User: What chemical problem does the site on this KH-like RNA-binding domain-containing protein from Eutheria pose for a 94-residue minibinder?

Target: MSTLGKKAWWTLPANFHSPLVFYMEEDQEKHIFGHGDTYLHCIELHSHILIQLEPWFTATGQTQVTVVGPQRARQWLLAMIQSVGSQNSYYKSQGLEMLKNVRSQPLTSGDLAGNTMVEPDTGHQNE

Starting binder: SLSPDAHRTIIMLYAALYQAQKNNPGISPEILRRIESVKERVQNPDFDQQAFAERIEEPLNRYERLFDAGLITQREFVELLLDAAEEIIDDLEN

Co-folded model of the target and the binder:
């Protein structure tokens, strides 16, 4: 049963080395994590990460989001948040489904195994 | 089953212990051994992680707040945290 070979992610120091840092608008933060961070802890538990929110971090009121955890889990969260905020209805509907699922139940290995959507917004290739 | 709050508390403990090592390259070997022992004992499959998380939550939050306020040093923070964790682990292993 517990011998599925999975170690708790926080027992591996490498998962704390490379935090993912990004910024959210206040209304998007409340949509994802809920008012008063109602969904924060369940999203952390289900997506296998730790999330720190610093509201009013920028002069325009954006929240700084810092995420530690396995790389695939960090990337999954960012992809979900970007998809929820997408102007493309296909990606937006996928993001809303991802959000609904992670709020209610743990992500599976299949959810994290690399079937994250191709994200047009994740490219810094516009340098 | 482990509640979301208990999961977060255990993870925050591990994050605090990681930061103590990262931020103190001269940390004593005794403190390092205690850190590793706590990590290992909490991960024992027979260990009651839910009960541990429920008991460590208050002191972890209190010591972190004292540290953030500059009222204790990082060395004092990690030593107080280890003292509390070890006491709780000893009780639960009985």

Expert: The site mixes aromatic and aliphatic side chains with polar and charged ones, so a binder must cover greasy surface without stranding groups that need water or a partner. All structures and binding outcomes here come from computational prediction, not measurement. Each mutant is compared with the reference, the best design so far, initially the starting binder.

User: After Y14Q, does the binder attach to the target better than before?

Expert: No, it is predicted to attach far less well. Tyr14, in the binder's first helix, lies against the target's Trp10 and Thr11. With glutamine there is no reliable bound arrangement, which suggests that a flexible amide cannot replace the ring's broad face.

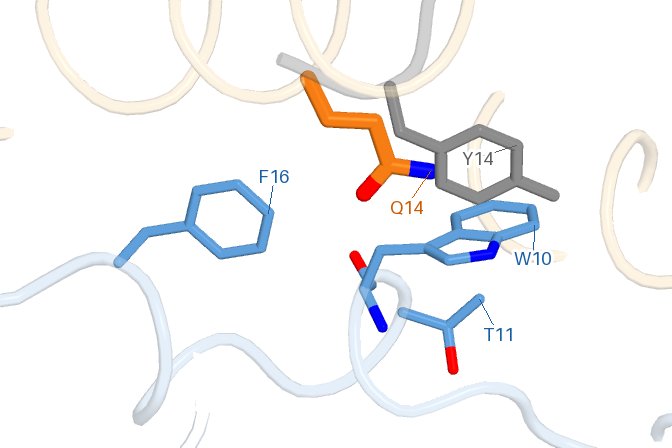
Y14Q beside target Trp10, Thr11 and Phe16, with the old side chain gray, the new one orange and target residues blue. Throughout, dashed lines are the polar contacts of just the one model drawn; the description keeps to bonds found in a majority of the models.

User: Does I11Q reduce the binder's affinity?

Expert: Yes, predicted affinity drops sharply. Ile11, on the same helix, meets the target's Trp9, Trp10 and Leu50, whereas the mutant cannot be placed with confidence. Burying a polar amide among those hydrophobic groups is probably costly.

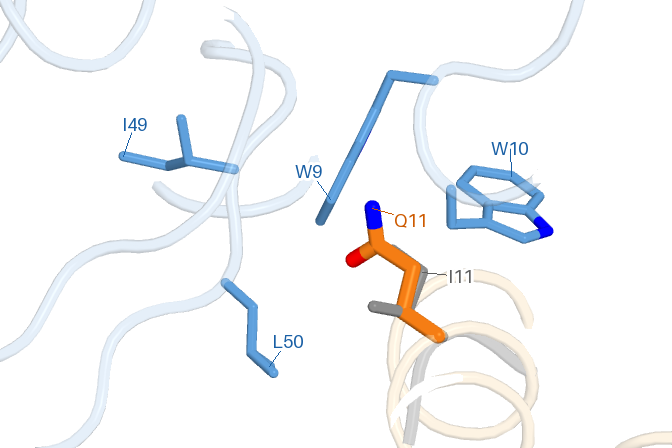
I11Q laid onto the reference pose, near target Trp9, Trp10, Ile49 and Leu50.

User: Is R8S a gain-of-affinity swap?

Expert: No, it greatly reduces computed affinity. The first helix's Arg8 rests against target His41 and Leu50 and forms a salt bridge with Glu44. Serine has neither the reach nor the charge, which may be why no dependable complex emerges.

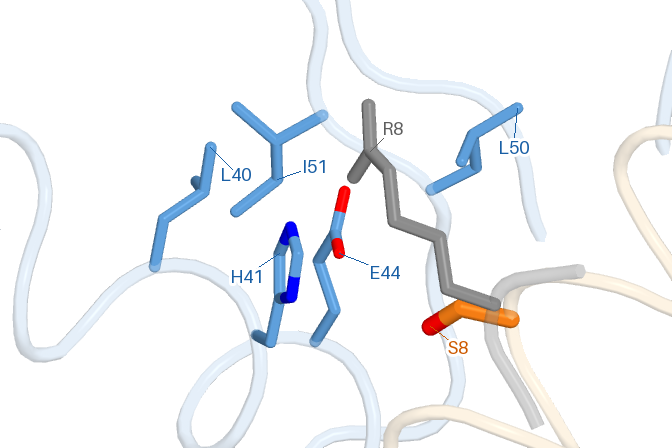
R8S laid onto the reference pose, near target His41, Glu44 and Leu50.

User: Does the binder attach better after R8E?

Expert: No, it is expected to attach far less well, and its position on the target becomes uncertain. Glutamate presumably replaces arginine's attraction to target Glu44 with repulsion.

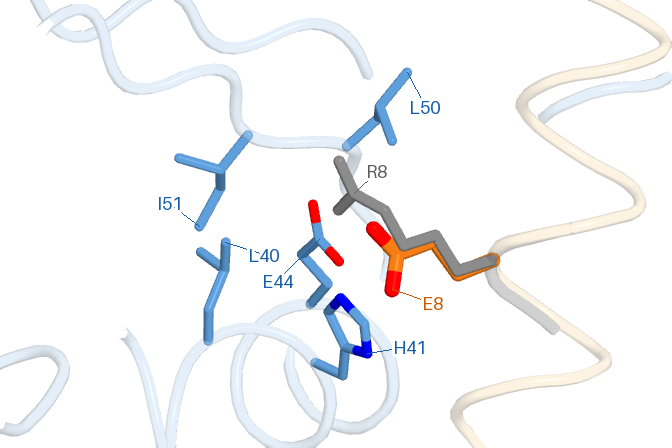
R8E laid onto the reference pose, near target His41, Glu44 and Leu50.

User: Does A15W reduce affinity?

Expert: No, it raises predicted affinity greatly. Ala15, in the first helix, touches only the target's Phe16. Tryptophan keeps that contact, reaches Pro19, Leu50 and Val68, and hydrogen bonds to Gln52, apparently covering a hydrophobic patch that alanine leaves open.

Binder Tyr14 also trades target Thr11 for Phe16, while binder Pro4 and Tyr18 lose touch with target His41 and Pro13, respectively. This mutant becomes the reference.

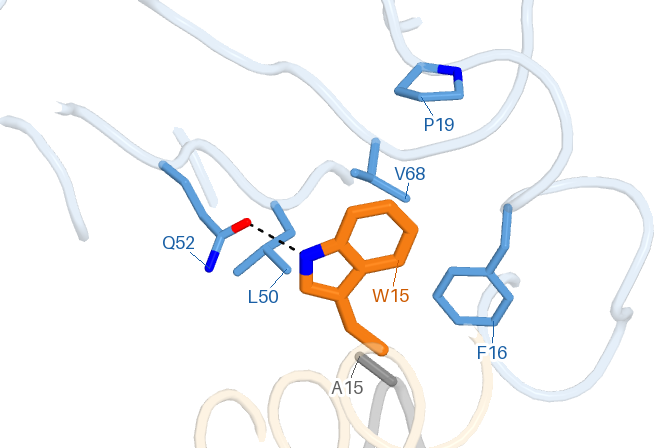
A15W among target Phe16, Pro19, Leu50, Gln52 and Val68.

User: Is Y18R a gain-of-affinity swap?

Expert: No, modelled affinity falls steeply. Tyr18, farther along the first helix, leans on target Phe16 and His17, and the arginine mutant has no trustworthy placement. Those rings seem to prefer an aromatic neighbour to a flexible, charged one.

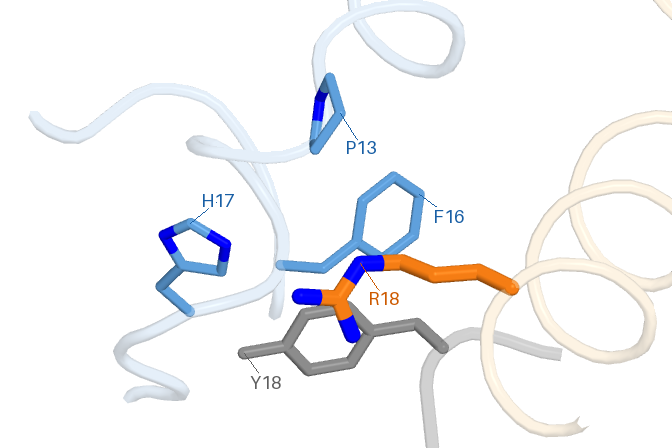
Y18R beside target Pro13, Phe16 and His17.

User: After W15S, does the binder attach better?

Expert: No, predicted attachment is much weaker. Serine retains target Phe16 but gives up Pro19, Leu50, Val68 and the bond to Gln52. Like alanine, it appears too small to span the patch, so Trp15 stays.

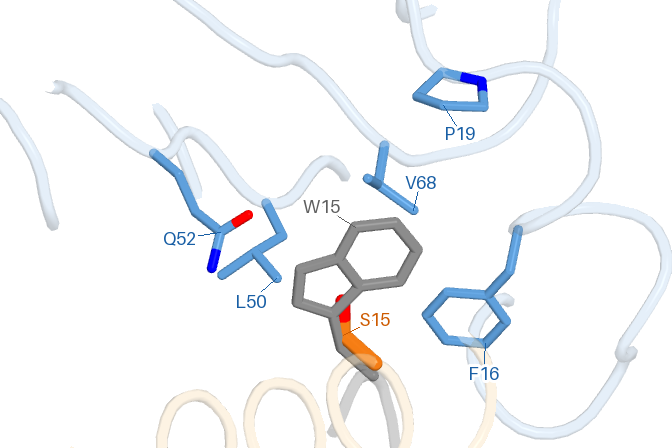
W15S among target Phe16, Pro19, Leu50, Gln52 and Val68.

User: With Trp15 present, does R8E reduce affinity?

Expert: Yes, it reduces computed affinity. Arg8 contacts target His41 and Glu44, forming a salt bridge with the latter. Glu8 touches both, plus Leu50, and hydrogen bonds to His41, which binder Pro4 also regains. However, it puts a negative charge beside Glu44, and that reversal probably outweighs the additions. Trp15 may be what allows a defined complex this time.

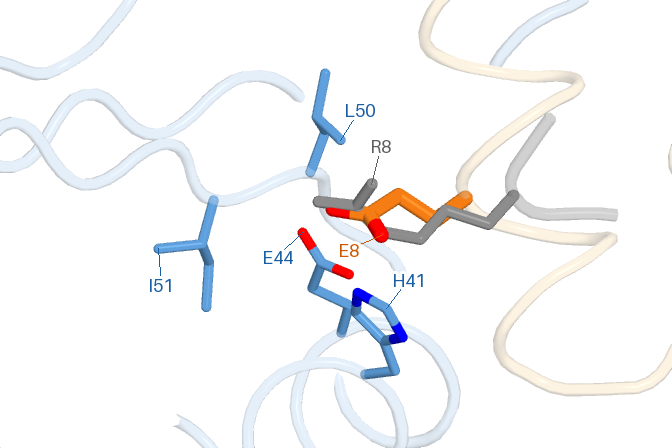
R8E beside target His41, Glu44, Leu50 and Ile51.

User: Is Q43N a gain-of-affinity swap?

Expert: Yes, predicted affinity improves. Position 43, in the binder's second helix, touches target Thr11 with either amide, so the local contact does not explain the gain. Elsewhere, binder Pro4, His7 and Tyr14 pick up contacts with target His41, Trp10 and Thr11, respectively, perhaps reflecting a better-seated first helix. The reference now carries A15W and Q43N.

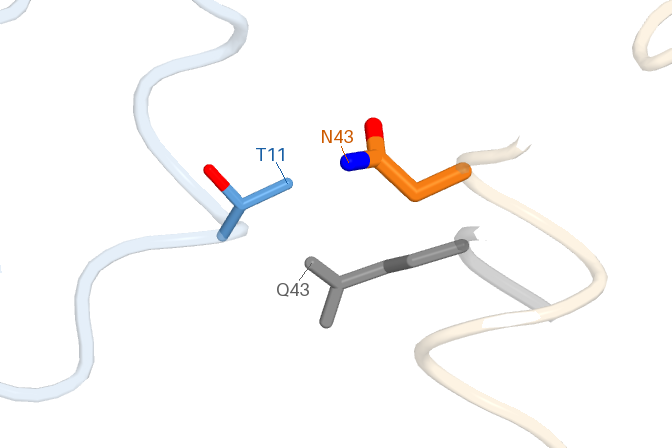
Q43N beside target Thr11.

User: Does the binder attach better after I11A?

Expert: Yes, it is predicted to attach far better. Alanine meets the same target residues as isoleucine: Trp9, Trp10 and Leu50. Binder Leu2 now reaches target Trp10, and binder His7 hydrogen bonds to target Trp9, although binder Tyr14 loses target Thr11.

A methyl group plausibly lets the helix settle closer while keeping this spot nonpolar, which glutamine would not. I11A joins the reference.

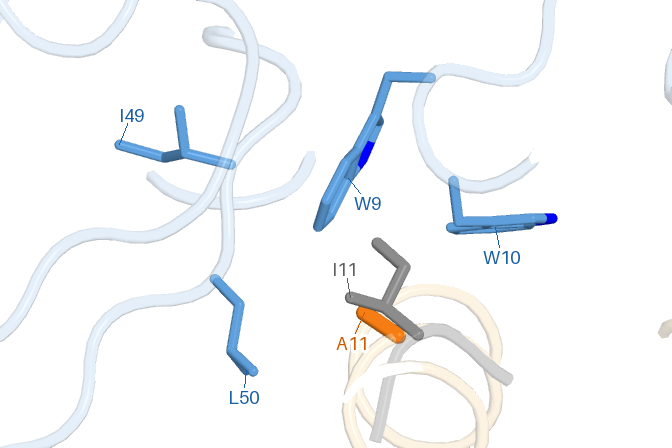
I11A among target Trp9, Trp10, Ile49 and Leu50.

User: Does N43E reduce affinity?

Expert: No, it leaves expected affinity about as it is. Binder Asn43 now only grazes target Thr11, while glutamate rests against it. This seemingly peripheral position tolerates the charge without benefit, and Asn43 stays.

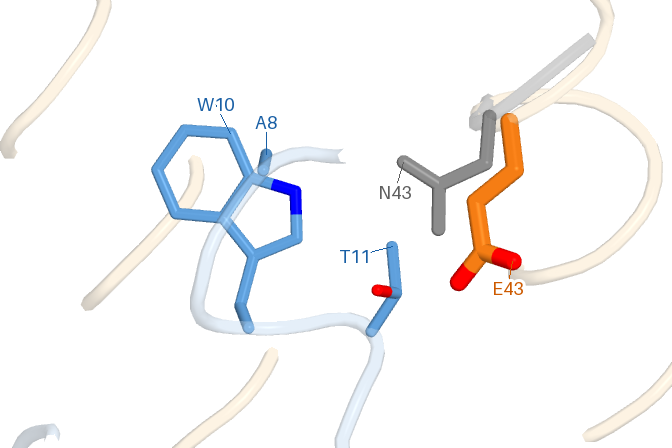
N43E near target Ala8, Trp10 and Thr11.

User: Is Q49V a gain-of-affinity swap?

Expert: No, computed affinity is essentially unchanged. Neither glutamine nor valine at this position in the binder's third helix keeps a consistent contact with the target, which probably explains the indifference. The swap is not kept.

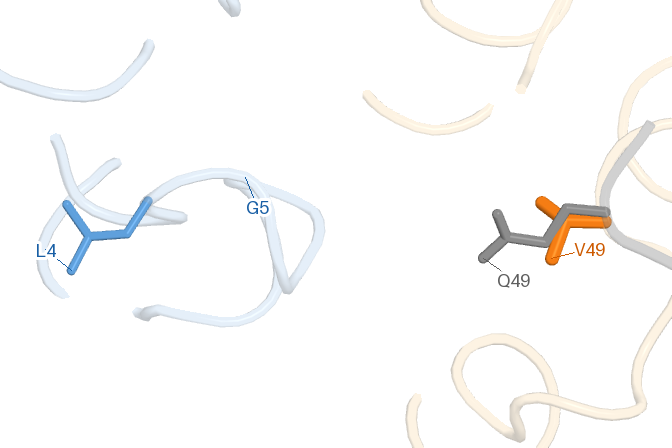
Q49V with target Leu4 and Gly5.

User: After H7M, does the binder attach better?

Expert: No, it is modelled to attach less well. His7, in the first helix, lies against target Trp10, Glu44 and Leu45 and hydrogen bonds to Trp9. Methionine touches all of these but lacks the bond. That loss is the likely cost, even though binder Tyr14 recovers target Thr11.

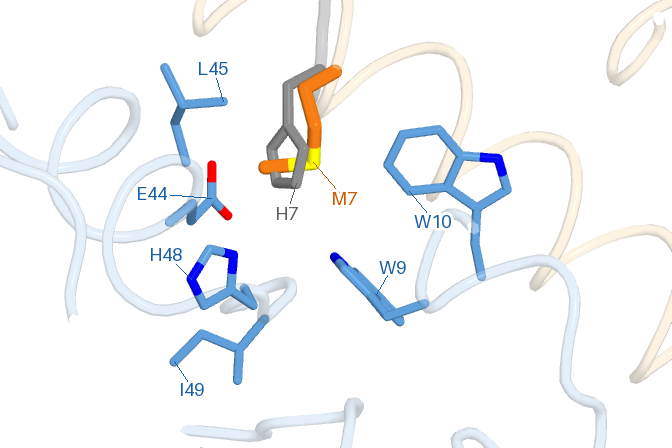
H7M among target Trp9, Trp10, Glu44 and Leu45.

User: Does H7I reduce affinity?

Expert: Yes, it greatly reduces predicted affinity. Isoleucine keeps target Trp10 and Leu45 but loses Glu44 and the bond to Trp9. Binder Leu2 also leaves target Trp10, and binder Pro4 leaves target His41 and Cys42. The branched side chain may dislodge the start of the helix, and new contacts from binder Arg8, Tyr14 and Trp15 do not compensate.

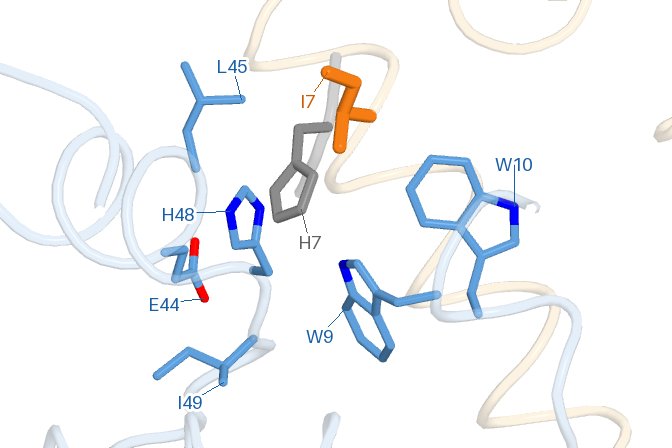
H7I among target Trp9, Trp10, Glu44 and Leu45.

User: Is Y18F a gain-of-affinity swap?

Expert: No, modelled affinity stays about the same. Phenylalanine sits against target Phe16 and His17 just as tyrosine does. Taken with Y18R, this suggests that the ring matters and the hydroxyl is dispensable. The reference keeps Tyr18.

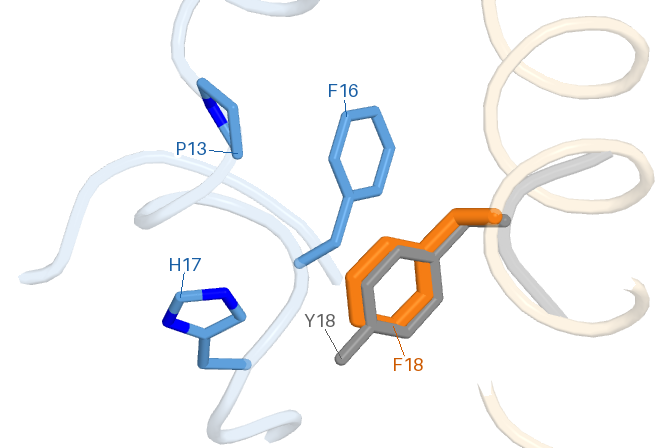
Y18F beside target Pro13, Phe16 and His17.

User: Does the binder attach better after R8M?

Expert: No, it is predicted to attach far less well. In the reference, Arg8 touches target His41, Glu44 and Leu50, with a salt bridge to Glu44 and a hydrogen bond to the Ile51 backbone. Methionine lies against target Glu44, Leu45 and Leu50 but makes neither polar link.

The binder shifts: its Pro4 leaves target His41 and Cys42, and its His7 exchanges the bond to target Trp9 for bonds to Trp10 and a contact with Ala8. A long side chain thus seems insufficient without arginine's charged tip.

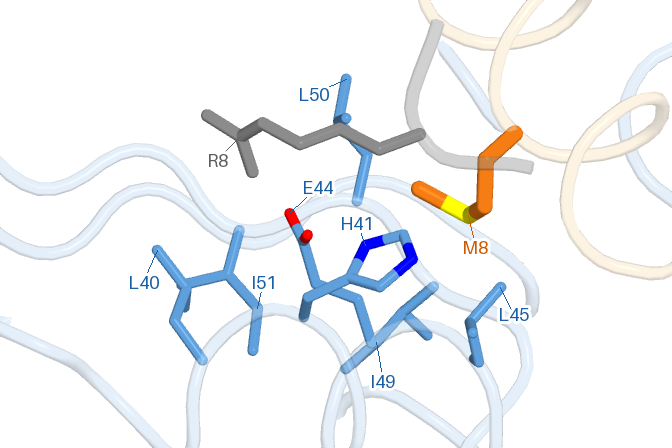
R8M among target His41, Glu44, Leu45, Leu50 and Ile51.

User: Does H7W reduce affinity?

Expert: Yes, computed affinity falls a long way. Tryptophan keeps histidine's contacts with target Trp10, Glu44 and Leu45 and adds Leu50, but forfeits the bond to Trp9. The surrounding gains and losses match those of H7I, including the lost contacts of binder Leu2 and Pro4. The larger ring probably crowds this end of the helix, and His7 stays.

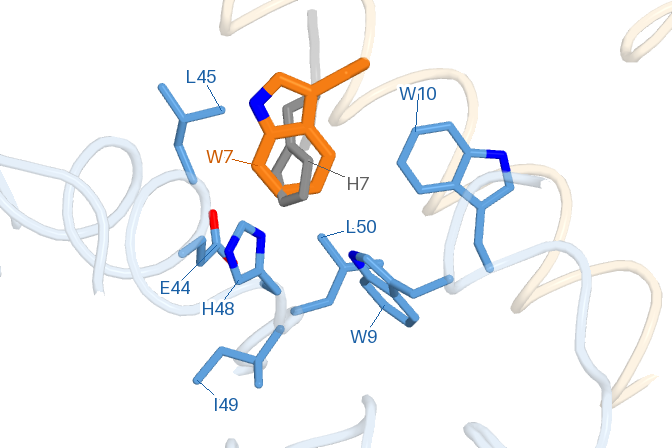
H7W among target Trp9, Trp10, Glu44, Leu45 and Leu50.

User: Which design comes out best overall?

Expert: The reference carrying A15W, Q43N and I11A. It is predicted to bind far better than the starting design, and its interface is modelled with confidence.

Its sequence: SLSPDAHRTIAMLYWALYQAQKNNPGISPEILRRIESVKERVNNPDFDQQAFAERIEEPLNRYERLFDAGLITQREFVELLLDAAEEIIDDLEN

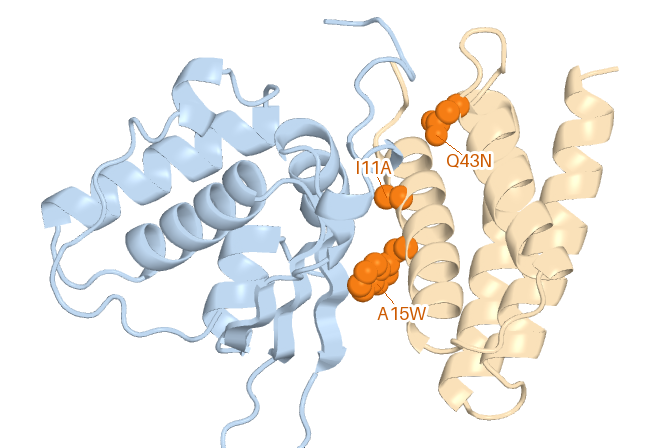
The whole final complex, with the target pale blue, the binder pale orange and the side chains that differ from the start as orange spheres.

User: What does this target want from a binder?

Expert: The predictions favor an interface carried by the binder's first helix, with side-chain size matched to each spot. Position 15 does best with a large tryptophan spanning target Phe16, Pro19, Leu50 and Val68, whereas position 11 prefers a small, nonpolar alanine against target Trp9, Trp10 and Leu50. Aromatic rings suit position 14, beside target Trp10 and Phe16, and position 18, beside target Phe16 and His17.

They also favor specific polar partners: histidine at 7 to hydrogen bond with target Trp9, and arginine at 8 to engage target Glu44 and the Ile51 backbone. Binder Leu2, Pro4, Asp5, Ile10 and Met12 complete the interface, though no mutant tests them. Away from that helix, asparagine at 43 does better than glutamine and about as well as glutamate, while valine at 49 makes little difference.

The predictions argue against a small residue at 15, glutamine or extra bulk at 11, and flexible polar side chains in place of the rings at 14 and 18. They likewise disfavor neutral or acidic replacements at 8, and hydrophobic replacements at 7 that give up its hydrogen bond.